The target is a glycoside hydrolase family protein from Prevotellaceae, or possibly one domain of it.

Target sequence: MSDNHQLQRGERFTANMIERQADSLLRADLWKCFEHFKGYGKDALLLTLLAYNVGVGRLLGYGKHQKSKLLRKIEAGDRSFYREYVSFCRYKGKVLSGLVKRRQVEFVLFYIP

Starting antibody Fv, with heavy (HC) and light (LC) chains each numbered sequentially: VH: EVQLVESGGGLVQPGKSLKLSCEASGFTFSNSFMHWVRQAPGRGLESVAYINNIGSYTKYADAVKGRFTVSRDNAKNLLFLQMNILKSEDTAMYYCARVEQAEFYWGQGTMVTVSS VL: DIQMTQSPSSLPASLGDRVTINCQASQDIGDNLNWYQQKPGKAPKLLIYYADELADGVPSRFSGSGSGRDSSFTISSLESEDIGSYYCQQSYGLFRTFGPGTKLEIK

Here is the predicted structure of the unmutated complex.
């Protein structure tokens, strides 16, 4: 995750500076995501992690995109949203088994019943 | 089966305080996001306060910010609105509302009249 | 806060008329918009959700459209039971806000 953000900005640093800047940029990016989801109670951390990985717009909707079924279930108090969470498993249009496993692990670690 | 029952309304003088309650049943209250919504006589609906399922985040309309506090007791299935420094413009029917996907589910409301 | 406006504020109409109510948000809300009907002394009732989806049990003469900042609500042929006030509500944010309402009256 942090590699994509750091490399996309095109900055070049020593190994120590790269690690410090990457950590600082990661924390800033995480806070930006958290600001969108801090109001989601039990699921604020889970949603922040997901949005950091897939983008806030995939969850909240924007323009012609609807608010995700994941968020609609959470807001309705429907705790049966495992399948909706794991469904965020595509990269460049394709389902990747590695992303499926990652979503499953994230859910186990951060889901609060 | 879903029920929301507001109580605690009444006639109060300006500057005084009042606490509204909402008792929830027929659903898992501790999973639900809740609002307080008011409607002054002959006027439109106004969202007053929001509280998430665990009570860790709240939001208020500008008109009531600093005077009203929303809270919940998930063990007792109760939602509260503490209203301090009441003004005549706070006169309204107050509804508690449950978020259900795209919509609100509404209680019947409790009337608050602020008059000298 | 996402501010909502509505027009007209008052709408006298005859039975059988096609009635249209407009709603505008202060920011892009996509299709995260609901329409409620409120009859005097009653709690509001959901008619339309996600801009254009008809709620269960709501007659097909009711419809909605729109996305982004602009939405509209239509009754294709007004019936006497449609008297009341109509509110749009944005459901994009956690703190959901309403338009000021449109009072629909039969002439």
């Amino acid at each position: 995750m942090s590699d994509n953000h750091q490399l996309q900005r095109g900055e070049r640093f020593t190994a120590n500076m790269i690690e410090r800047q990457a950590d600082s940029l990661l924390r800033a990016d995480l806070w930006k995501c958290f600001e969108h989801f801090k109001g989601y109670g039990k699921d604020a951390l889970l949603l922040t992690l997901l949005a950091y990985n897939v983008g806030v717009g995939r969850l909240l909707g924007y323009g012609k995109h609807q608010k995700s079924k994941l968020l609609r279930k959470i807001e309705a108090g429907d705790r049966s949203f495992y399948r909706e969470y794991v469904s965020f498993c595509r990269y460049k249009g394709k389902v990747l088994s590695g992303l499926v496993k990652r979503r499953q692990v994230e859910f186990v670690l951060f889901y609060i019943p | 089966e879903v029920q929301l029952v507001e109580s605690g309304g009444g006639l109060v003088q300006p500057g005084k305080s009042l606490k509204l309650s909402c008792e929830a049943s027929g659903f898992t209250f501790s999973n639900s996001f809740m609002h307080w919504v008011r409607q002054a006589p002959g006027r439109g609906l106004e969202s007053v306060a929001y509280i998430n399922n665990i009570g860790s985040y709240t939001k208020y309309a500008d008109a009531v910010k600093g005077r009203f506090t929303v809270s919940r007791d998930n063990a007792k299935n109760l939602l509260f609105l503490q209203m301090n420094i009441l003004k005549s413009e706070d006169t309204a029917m107050y509804y508690c509302a449950r978020v259900e996907q795209a919509e609100f589910y509404w209680g019947q409301g409790t009337m608050v009249t602020v008059s000298s | 806060d996402i501010q909502m406006t509505q027009s007209p504020s008052s709408l006298p109409a005859s039975l059988g008329d096609r009635v249209t109510i407009n709603c505008q948000a202060s920011q892009d809300i996509g299709d995260n918009l609901n329409w409620y009907q409120q009859k005097p002394g009653k709690a509001p009732k959901l008619l339309i959700y996600y801009a254009d989806e008809l709620a269960d049990g709501v007659p097909s003469r009711f419809s909605g459209s729109g996305s982004g900042r602009d939405s509209s609500f239509t009754i294709s042929s007004l019936e006497s039971e449609d008297i009341g006030s109509y509110y749009c509500q944005q459901s994009y944010g956690l703190f959901r806000t309403f338009g000021p309402g449109t009072k629909l009256e039969i002439k």

All structures and changes in binding described here are computed predictions, untested by experiment.

## Mutant 1: HC N31→S + LC Y50→S + LC L94→V

The predicted verdict on HC N31→S + LC Y50→S + LC L94→V is a weaker binder than the starting design. All three side chains shrink. HC S31 still touches target G77 but gives up the hydrogen bond to K42 and the contact with R79. LC S50 trades packing against target R72 for a hydrogen bond to Q66, and LC V94 keeps target G39 and Y40 but no longer reaches E75.

HC N52 and N53 also lose their hydrogen bonds to the target backbone. The cost cannot be assigned to any one mutation, and the starting sequence remains the working design.

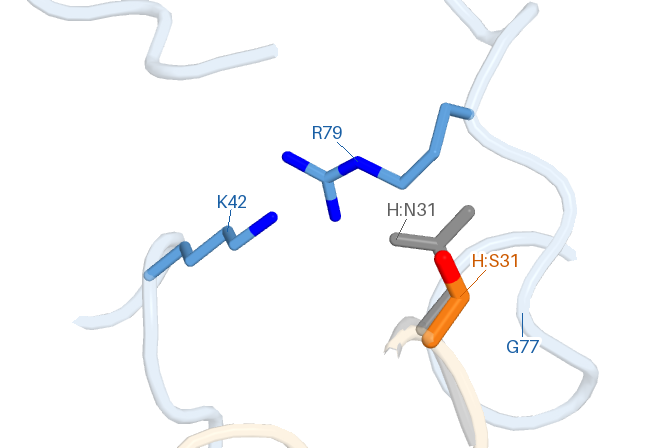
HC N31→S beside target K42, G77 and R79, with the old side chain in gray, the new one in orange and target residues in blue. Each close-up shows one of several predicted models, with close polar atoms joined by dashes; the description keeps to bonds found in a majority of the models.

## Mutant 2: HC I54→S + HC Q101→M + LC N32→W

Predicted affinity after HC I54→S + HC Q101→M + LC N32→W falls sharply. Beforehand, HC I54 rests against target G41 and K42, while HC Q101 only grazes target R72 and A76, and LC N32 target L60 and K67. The mutant cannot be placed reliably on the target, so there are no new contacts to read. Lost isoleucine packing and crowding by tryptophan are both possible causes. None of the mutations is kept.

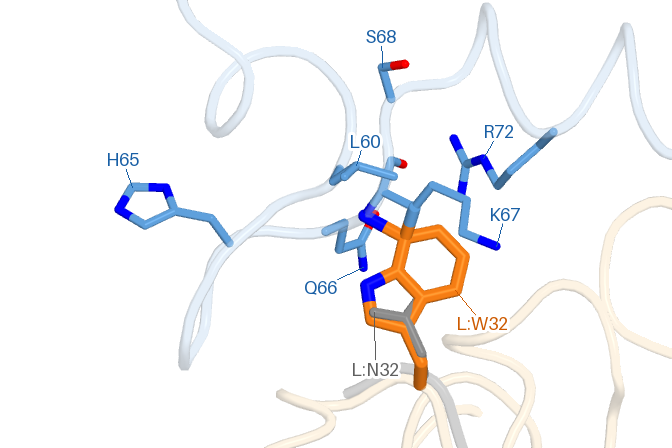
LC N32→W with target L60, Q66, K67 and their neighbours.

## Mutant 3: LC D31→R

The binder is changed by LC D31→R, and stronger binding is predicted to follow. The aspartate touches and hydrogen-bonds to target Q66. The arginine lies along target K64, H65 and Q66, and its backbone bonds to that of H65. Nearby, LC D28 picks up target Y62 and the G63 backbone, and LC N32 meets target Q66, although HC N53 loses its bond to the target K42 backbone.

Charge alone would not suggest an arginine beside a lysine, so the benefit probably comes from the long side chain fitting along this loop. This mutant becomes the working design.

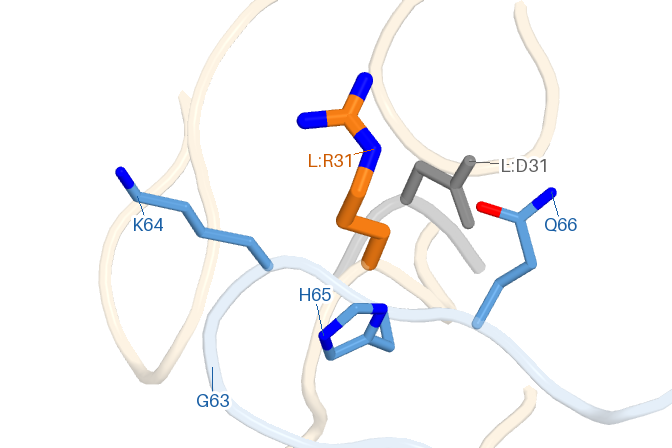
LC D31→R with target G63, K64, H65 and Q66.

## Mutant 4: HC S56→T

Modelling HC S56→T suggests essentially unchanged binding. Serine and threonine both merely brush target G41, so the added methyl group appears to have little to act on. The working design keeps serine.

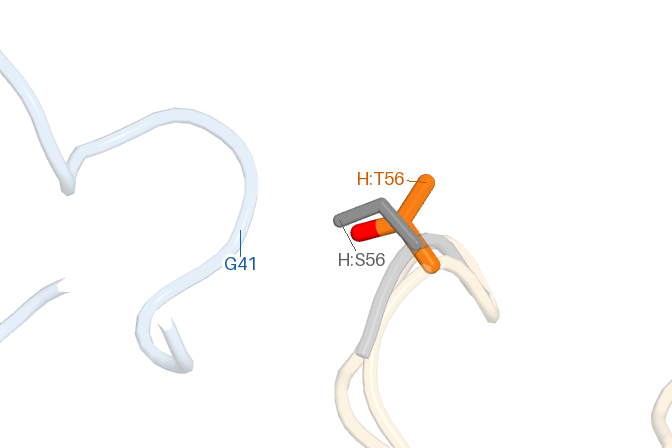
HC S56→T near target G41.

## Mutant 5: HC I54→Q + LC D28→Y + LC R31→H

For complex formation, the computed consequence of HC I54→Q + LC D28→Y + LC R31→H is a loss. HC Q54 preserves the packing on target G41 and K42 and adds a bond to the K42 backbone. LC Y28 makes the same contacts as the aspartate. LC H31 keeps target K64 and bonds to the G63 backbone, but lets go of H65 and Q66.

LC S67 and G68 also lose their bonds to target G63. A poorer fit along this loop is a plausible cause, though the mutations are not tested separately. All are discarded.

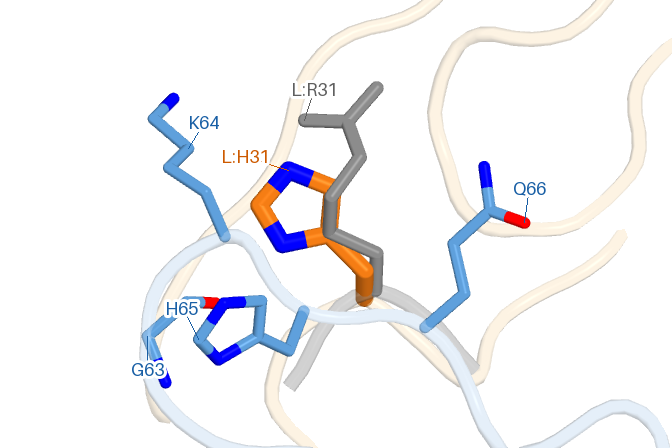
LC R31→H with target G63, K64, H65 and Q66.

## Mutant 6: HC V99→W

With HC V99→W, the binder is predicted to hold the target less firmly. Tryptophan sits against target E75 as valine does, finding no new partner for its large ring. Elsewhere, LC Y92 gains contact with target Y62 while LC S67 loses its bond to target G63, which hints that the extra bulk shifts the fit. Valine stays.

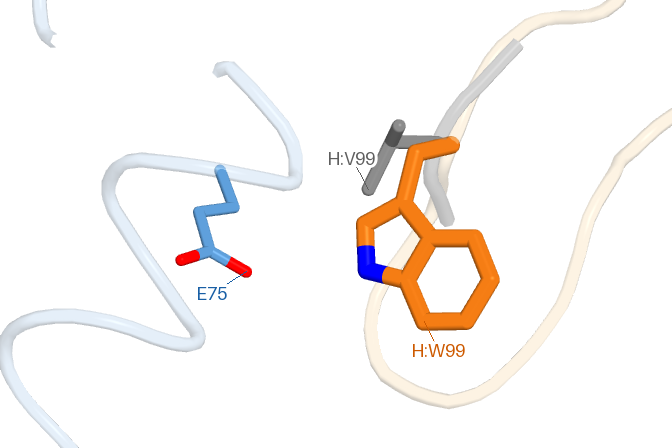
HC V99→W beside target E75.

## Mutant 7: LC L94→N

The computed verdict on LC L94→N is a much weaker binder. Leucine nestles against target G39, Y40 and E75, whereas asparagine leaves that patch and touches K67. HC N52 and LC S67 also lose their bonds to the target backbone at G39 and G63, respectively.

Because the two side chains are broadly similar in size, the result suggests that this site needs a nonpolar surface. Valine's failure to reach target E75 in mutant 1 suggests that length matters too. Leucine is retained.

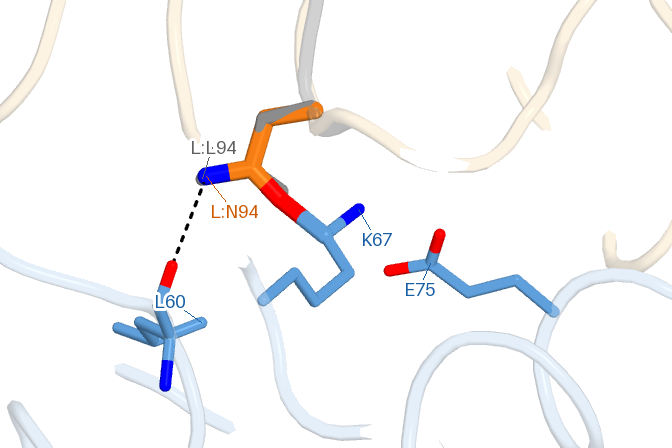
LC L94→N with target L60, K67 and E75, the old binder overlaid on the new pose.

## Mutant 8: HC Q101→E + LC R31→K + LC N32→H

Predicted affinity after HC Q101→E + LC R31→K + LC N32→H rises above that of the working design. HC 101 exchanges a contact with target A76 for a salt bridge to K69, pairing opposite charges. LC K31 drops target K64 and H65 but stays against Q66, bonding to it through its own backbone. LC H32 keeps target Q66 and the bond to the K67 backbone, adds packing against K67, and releases the L60 backbone.

LC Y92 takes up a bond to target L60 and HC N53 regains target K42, while some LC contacts with target Y62 and G63 disappear. The salt bridge and the rearranged loop contacts could each contribute. All three mutations enter the working design.

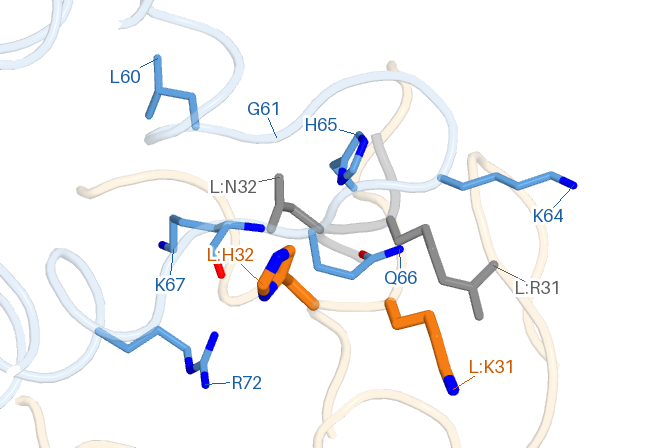
LC N32→H + LC R31→K with target L60, K64, H65, Q66 and K67.

## Mutant 9: HC N31→G

The change HC N31→G is followed by a large drop in predicted binding. Asparagine hydrogen-bonds to target K42 and lies against G77 and R79. Glycine, having no side chain, only skims target I74, G77 and R79.

The effect reaches the other chain, where LC K31 loses target Q66 and the bond to target L60 passes from LC Y92 to LC H32. The asparagine seems to help seat the whole binder, and it is kept.

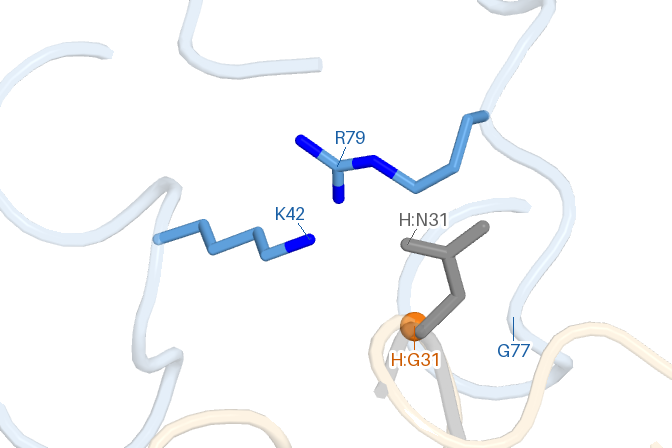
HC N31→G with target K42, G77 and R79.

## Mutant 10: LC R96→Y

Modelling LC R96→Y suggests far poorer binding. The arginine forms a salt bridge with target E75 but also lies near the like charge of target K67. Tyrosine removes that repulsion, yet offers E75 only a neutral hydrogen bond. HC N53 also loses packing on target K42, and LC K31 its bond to target Q66. The salt bridge is apparently worth much more than the repulsion costs, so arginine stays.

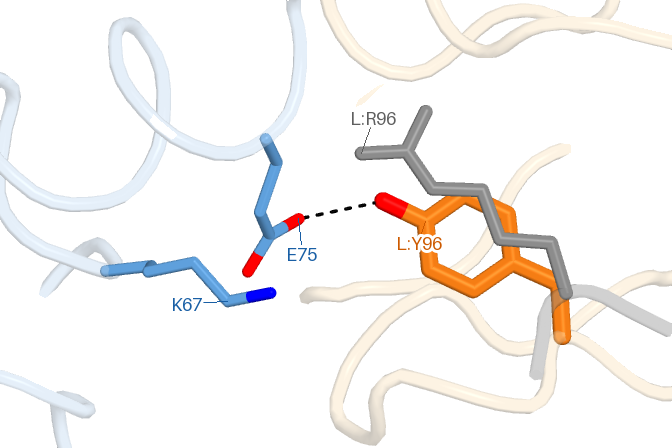
LC R96→Y with target K67 and E75.

## Mutant 11: HC F33→M + LC K31→R + LC H32→N

The expected consequence of HC F33→M + LC K31→R + LC H32→N is a weaker complex. Methionine touches target Y40 and E75 as phenylalanine does, but without a flat aromatic face. The LC mutations restore earlier residues: LC R31 again reaches target K64 and H65, and LC N32 again bonds to the target L60 backbone.

Other LC contacts form with target Y62 and G63, while HC N52 loses target G41 and HC N53 loses target K42. Contact gained on one loop may come at the expense of the other, though no single mutation can be blamed. The working design is unchanged.

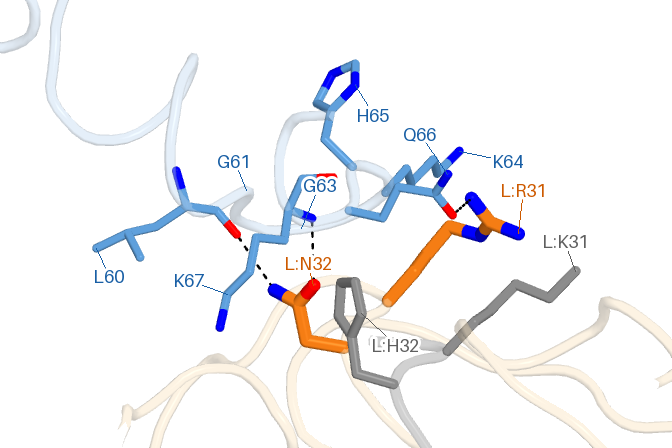
LC H32→N + LC K31→R with target L60, G63, K64, H65, Q66 and K67.

## Mutant 12: HC V99→I

With HC V99→I, the modelled hold on the target loosens. Both residues lie against target E75, and the contacts do not explain the difference. Since tryptophan also fares worse here, there may be little room for anything larger than valine, which is retained.

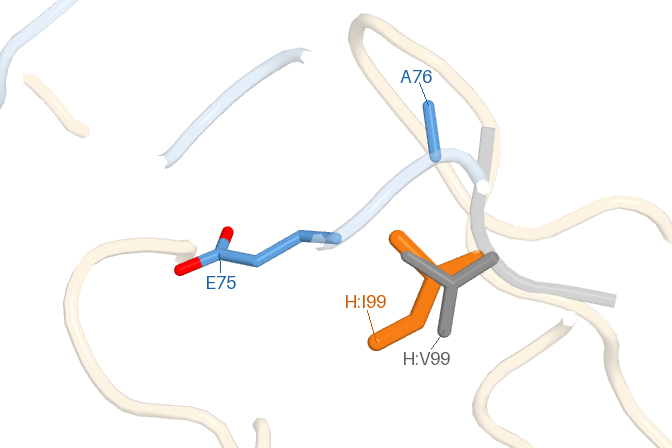
HC V99→I with target E75 and A76.

## Mutant 13: HC E103→G

The predicted verdict on HC E103→G is an improved binder. Neither residue makes a lasting contact with the target, so the contacts offer no explanation. Removing a negative charge or giving the CDR-H3 backbone more freedom might help indirectly, but both ideas are conjecture. Glycine joins the working design.

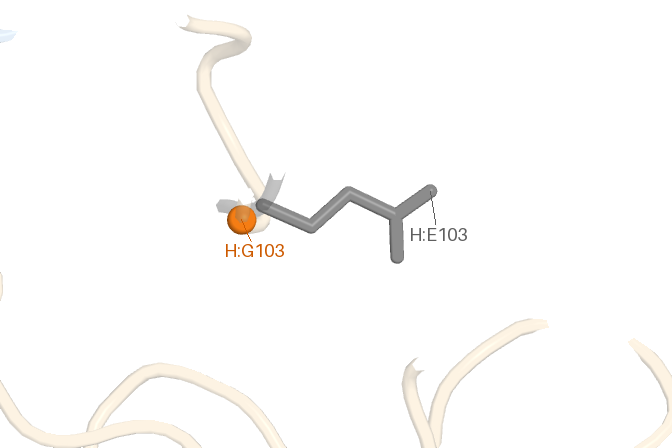
HC E103→G, with no target residue near enough to be drawn.

## Mutant 14: LC H32→R

Computed affinity after LC H32→R decreases. Arginine still lies against target K67, but its hydrogen bond goes to the backbone of L60 instead of K67. LC K31 loses target Q66 and HC S30 loses its bond to target K42, although LC Y50 gains contact with target R72. The compact histidine probably suits the K67 backbone better than a long cation does, and it stays.

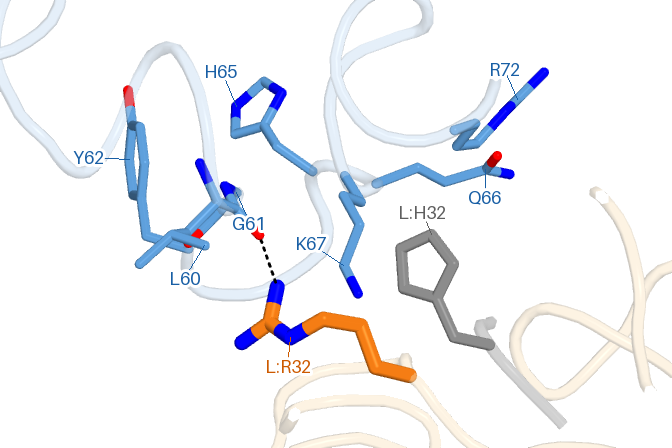
LC H32→R with target L60, Q66, K67 and R72.

## Mutant 15: HC N53→H

The binder is changed by HC N53→H, with about no net effect on predicted binding. Histidine reproduces both the packing on target K42 and the bond to its backbone, so either polar side chain seems able to serve. HC S30 and N31 lose their bonds to target K42, and HC N52 its contact with target G41, at no evident cost. The working design keeps asparagine.

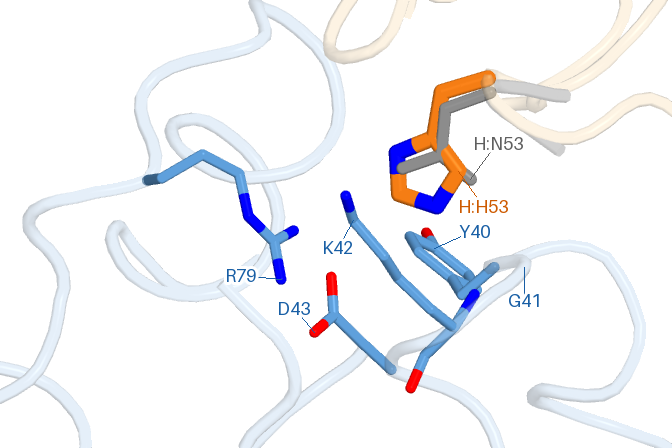
HC N53→H with target Y40, G41, K42, D43 and R79.

## Mutant 16: HC N31→L

Modelling HC N31→L suggests much poorer binding. No trustworthy arrangement of the complex emerges, so the leucine's contacts are unknown. Its side chain cannot hydrogen-bond to target K42, and it would put a nonpolar group near the charges of K42 and R79.

Together with glycine, and less directly serine, this points to a need for both the size and the polarity of asparagine. The hydrogen bond alone is unlikely to be the reason, since mutant 15 loses it without apparent harm. Leucine is rejected.

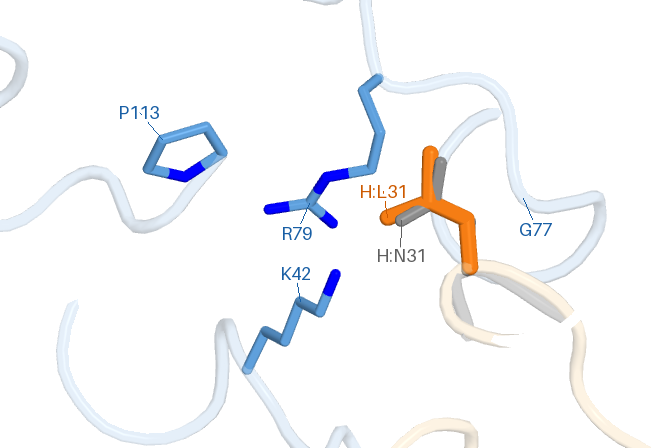
HC N31→L overlaid on the earlier design's pose, with target K42, G77, R79 and P113.

## Mutant 17: HC N52→M

For complex formation, HC N52→M brings a predicted loss. Asparagine bonds to the backbone of target G39 and touches G41. Methionine touches both glycines but forfeits the bond, and a new contact between HC F33 and target I74 does not make up the difference. This stretch of backbone appears to prefer a polar partner, so asparagine stays.

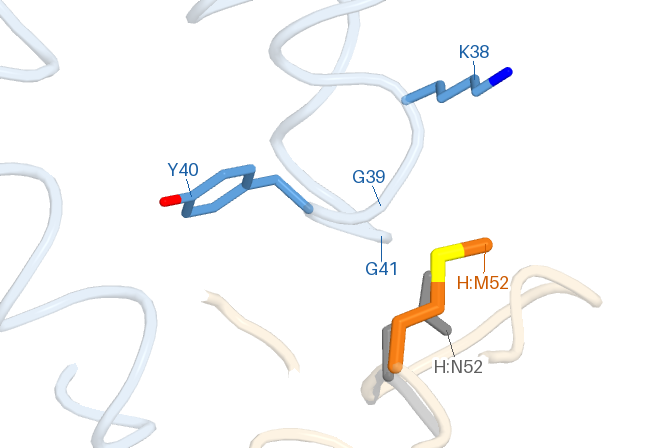
HC N52→M with target K38, G39, Y40 and G41.

## The final design

The best design overall is mutant 13, which carries HC Q101→E + HC E103→G + LC D31→K + LC N32→H relative to the start. It is predicted to bind far better than the starting design, and its interface is modelled with confidence. The salt bridge from HC E101 to target K69 is not among its steady contacts, a further reason not to credit that bridge alone for mutant 8.

Final sequence: VH: EVQLVESGGGLVQPGKSLKLSCEASGFTFSNSFMHWVRQAPGRGLESVAYINNIGSYTKYADAVKGRFTVSRDNAKNLLFLQMNILKSEDTAMYYCARVEEAGFYWGQGTMVTVSS VL: DIQMTQSPSSLPASLGDRVTINCQASQDIGKHLNWYQQKPGKAPKLLIYYADELADGVPSRFSGSGSGRDSSFTISSLESEDIGSYYCQQSYGLFRTFGPGTKLEIK

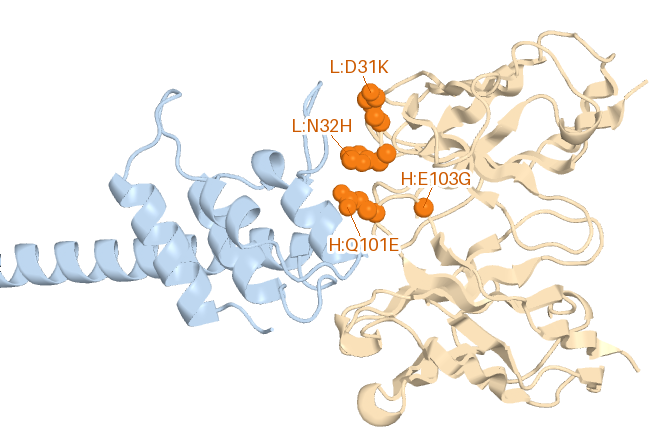
The whole final complex, with the target in pale blue, the binder in pale orange and the side chains that differ from the start as orange spheres.

## What this target wants from a binder

Around target E75 and Y40, the predictions favor a positive charge with nonpolar packing beside it. LC R96 supplies the salt bridge, LC L94 the hydrophobic reach and HC V99 a compact fit. HC F33 packs here too, though it is never varied alone.

Along target K38 to K42, they favor modest polar side chains: asparagine at HC 31 and HC 52, and asparagine or histidine at HC 53. HC Y50 adds a bond to the target backbone, and HC I54 and Y57 add packing.

At target Q66 and K67, the favored pairing is a long, positive side chain at LC 31, lysine in the best design, with histidine at LC 32, supported by the backbones of LC S91 and Y92. Away from direct contact, glycine is preferred to glutamate at HC 103.

The predictions argue most strongly against glycine or leucine at HC 31, a polar replacement such as asparagine at LC 94, and giving up the salt bridge at LC 96. They also disfavor extra bulk at HC 99, arginine at LC 32, and trading the hydrogen bond at HC 52 for nonpolar contact.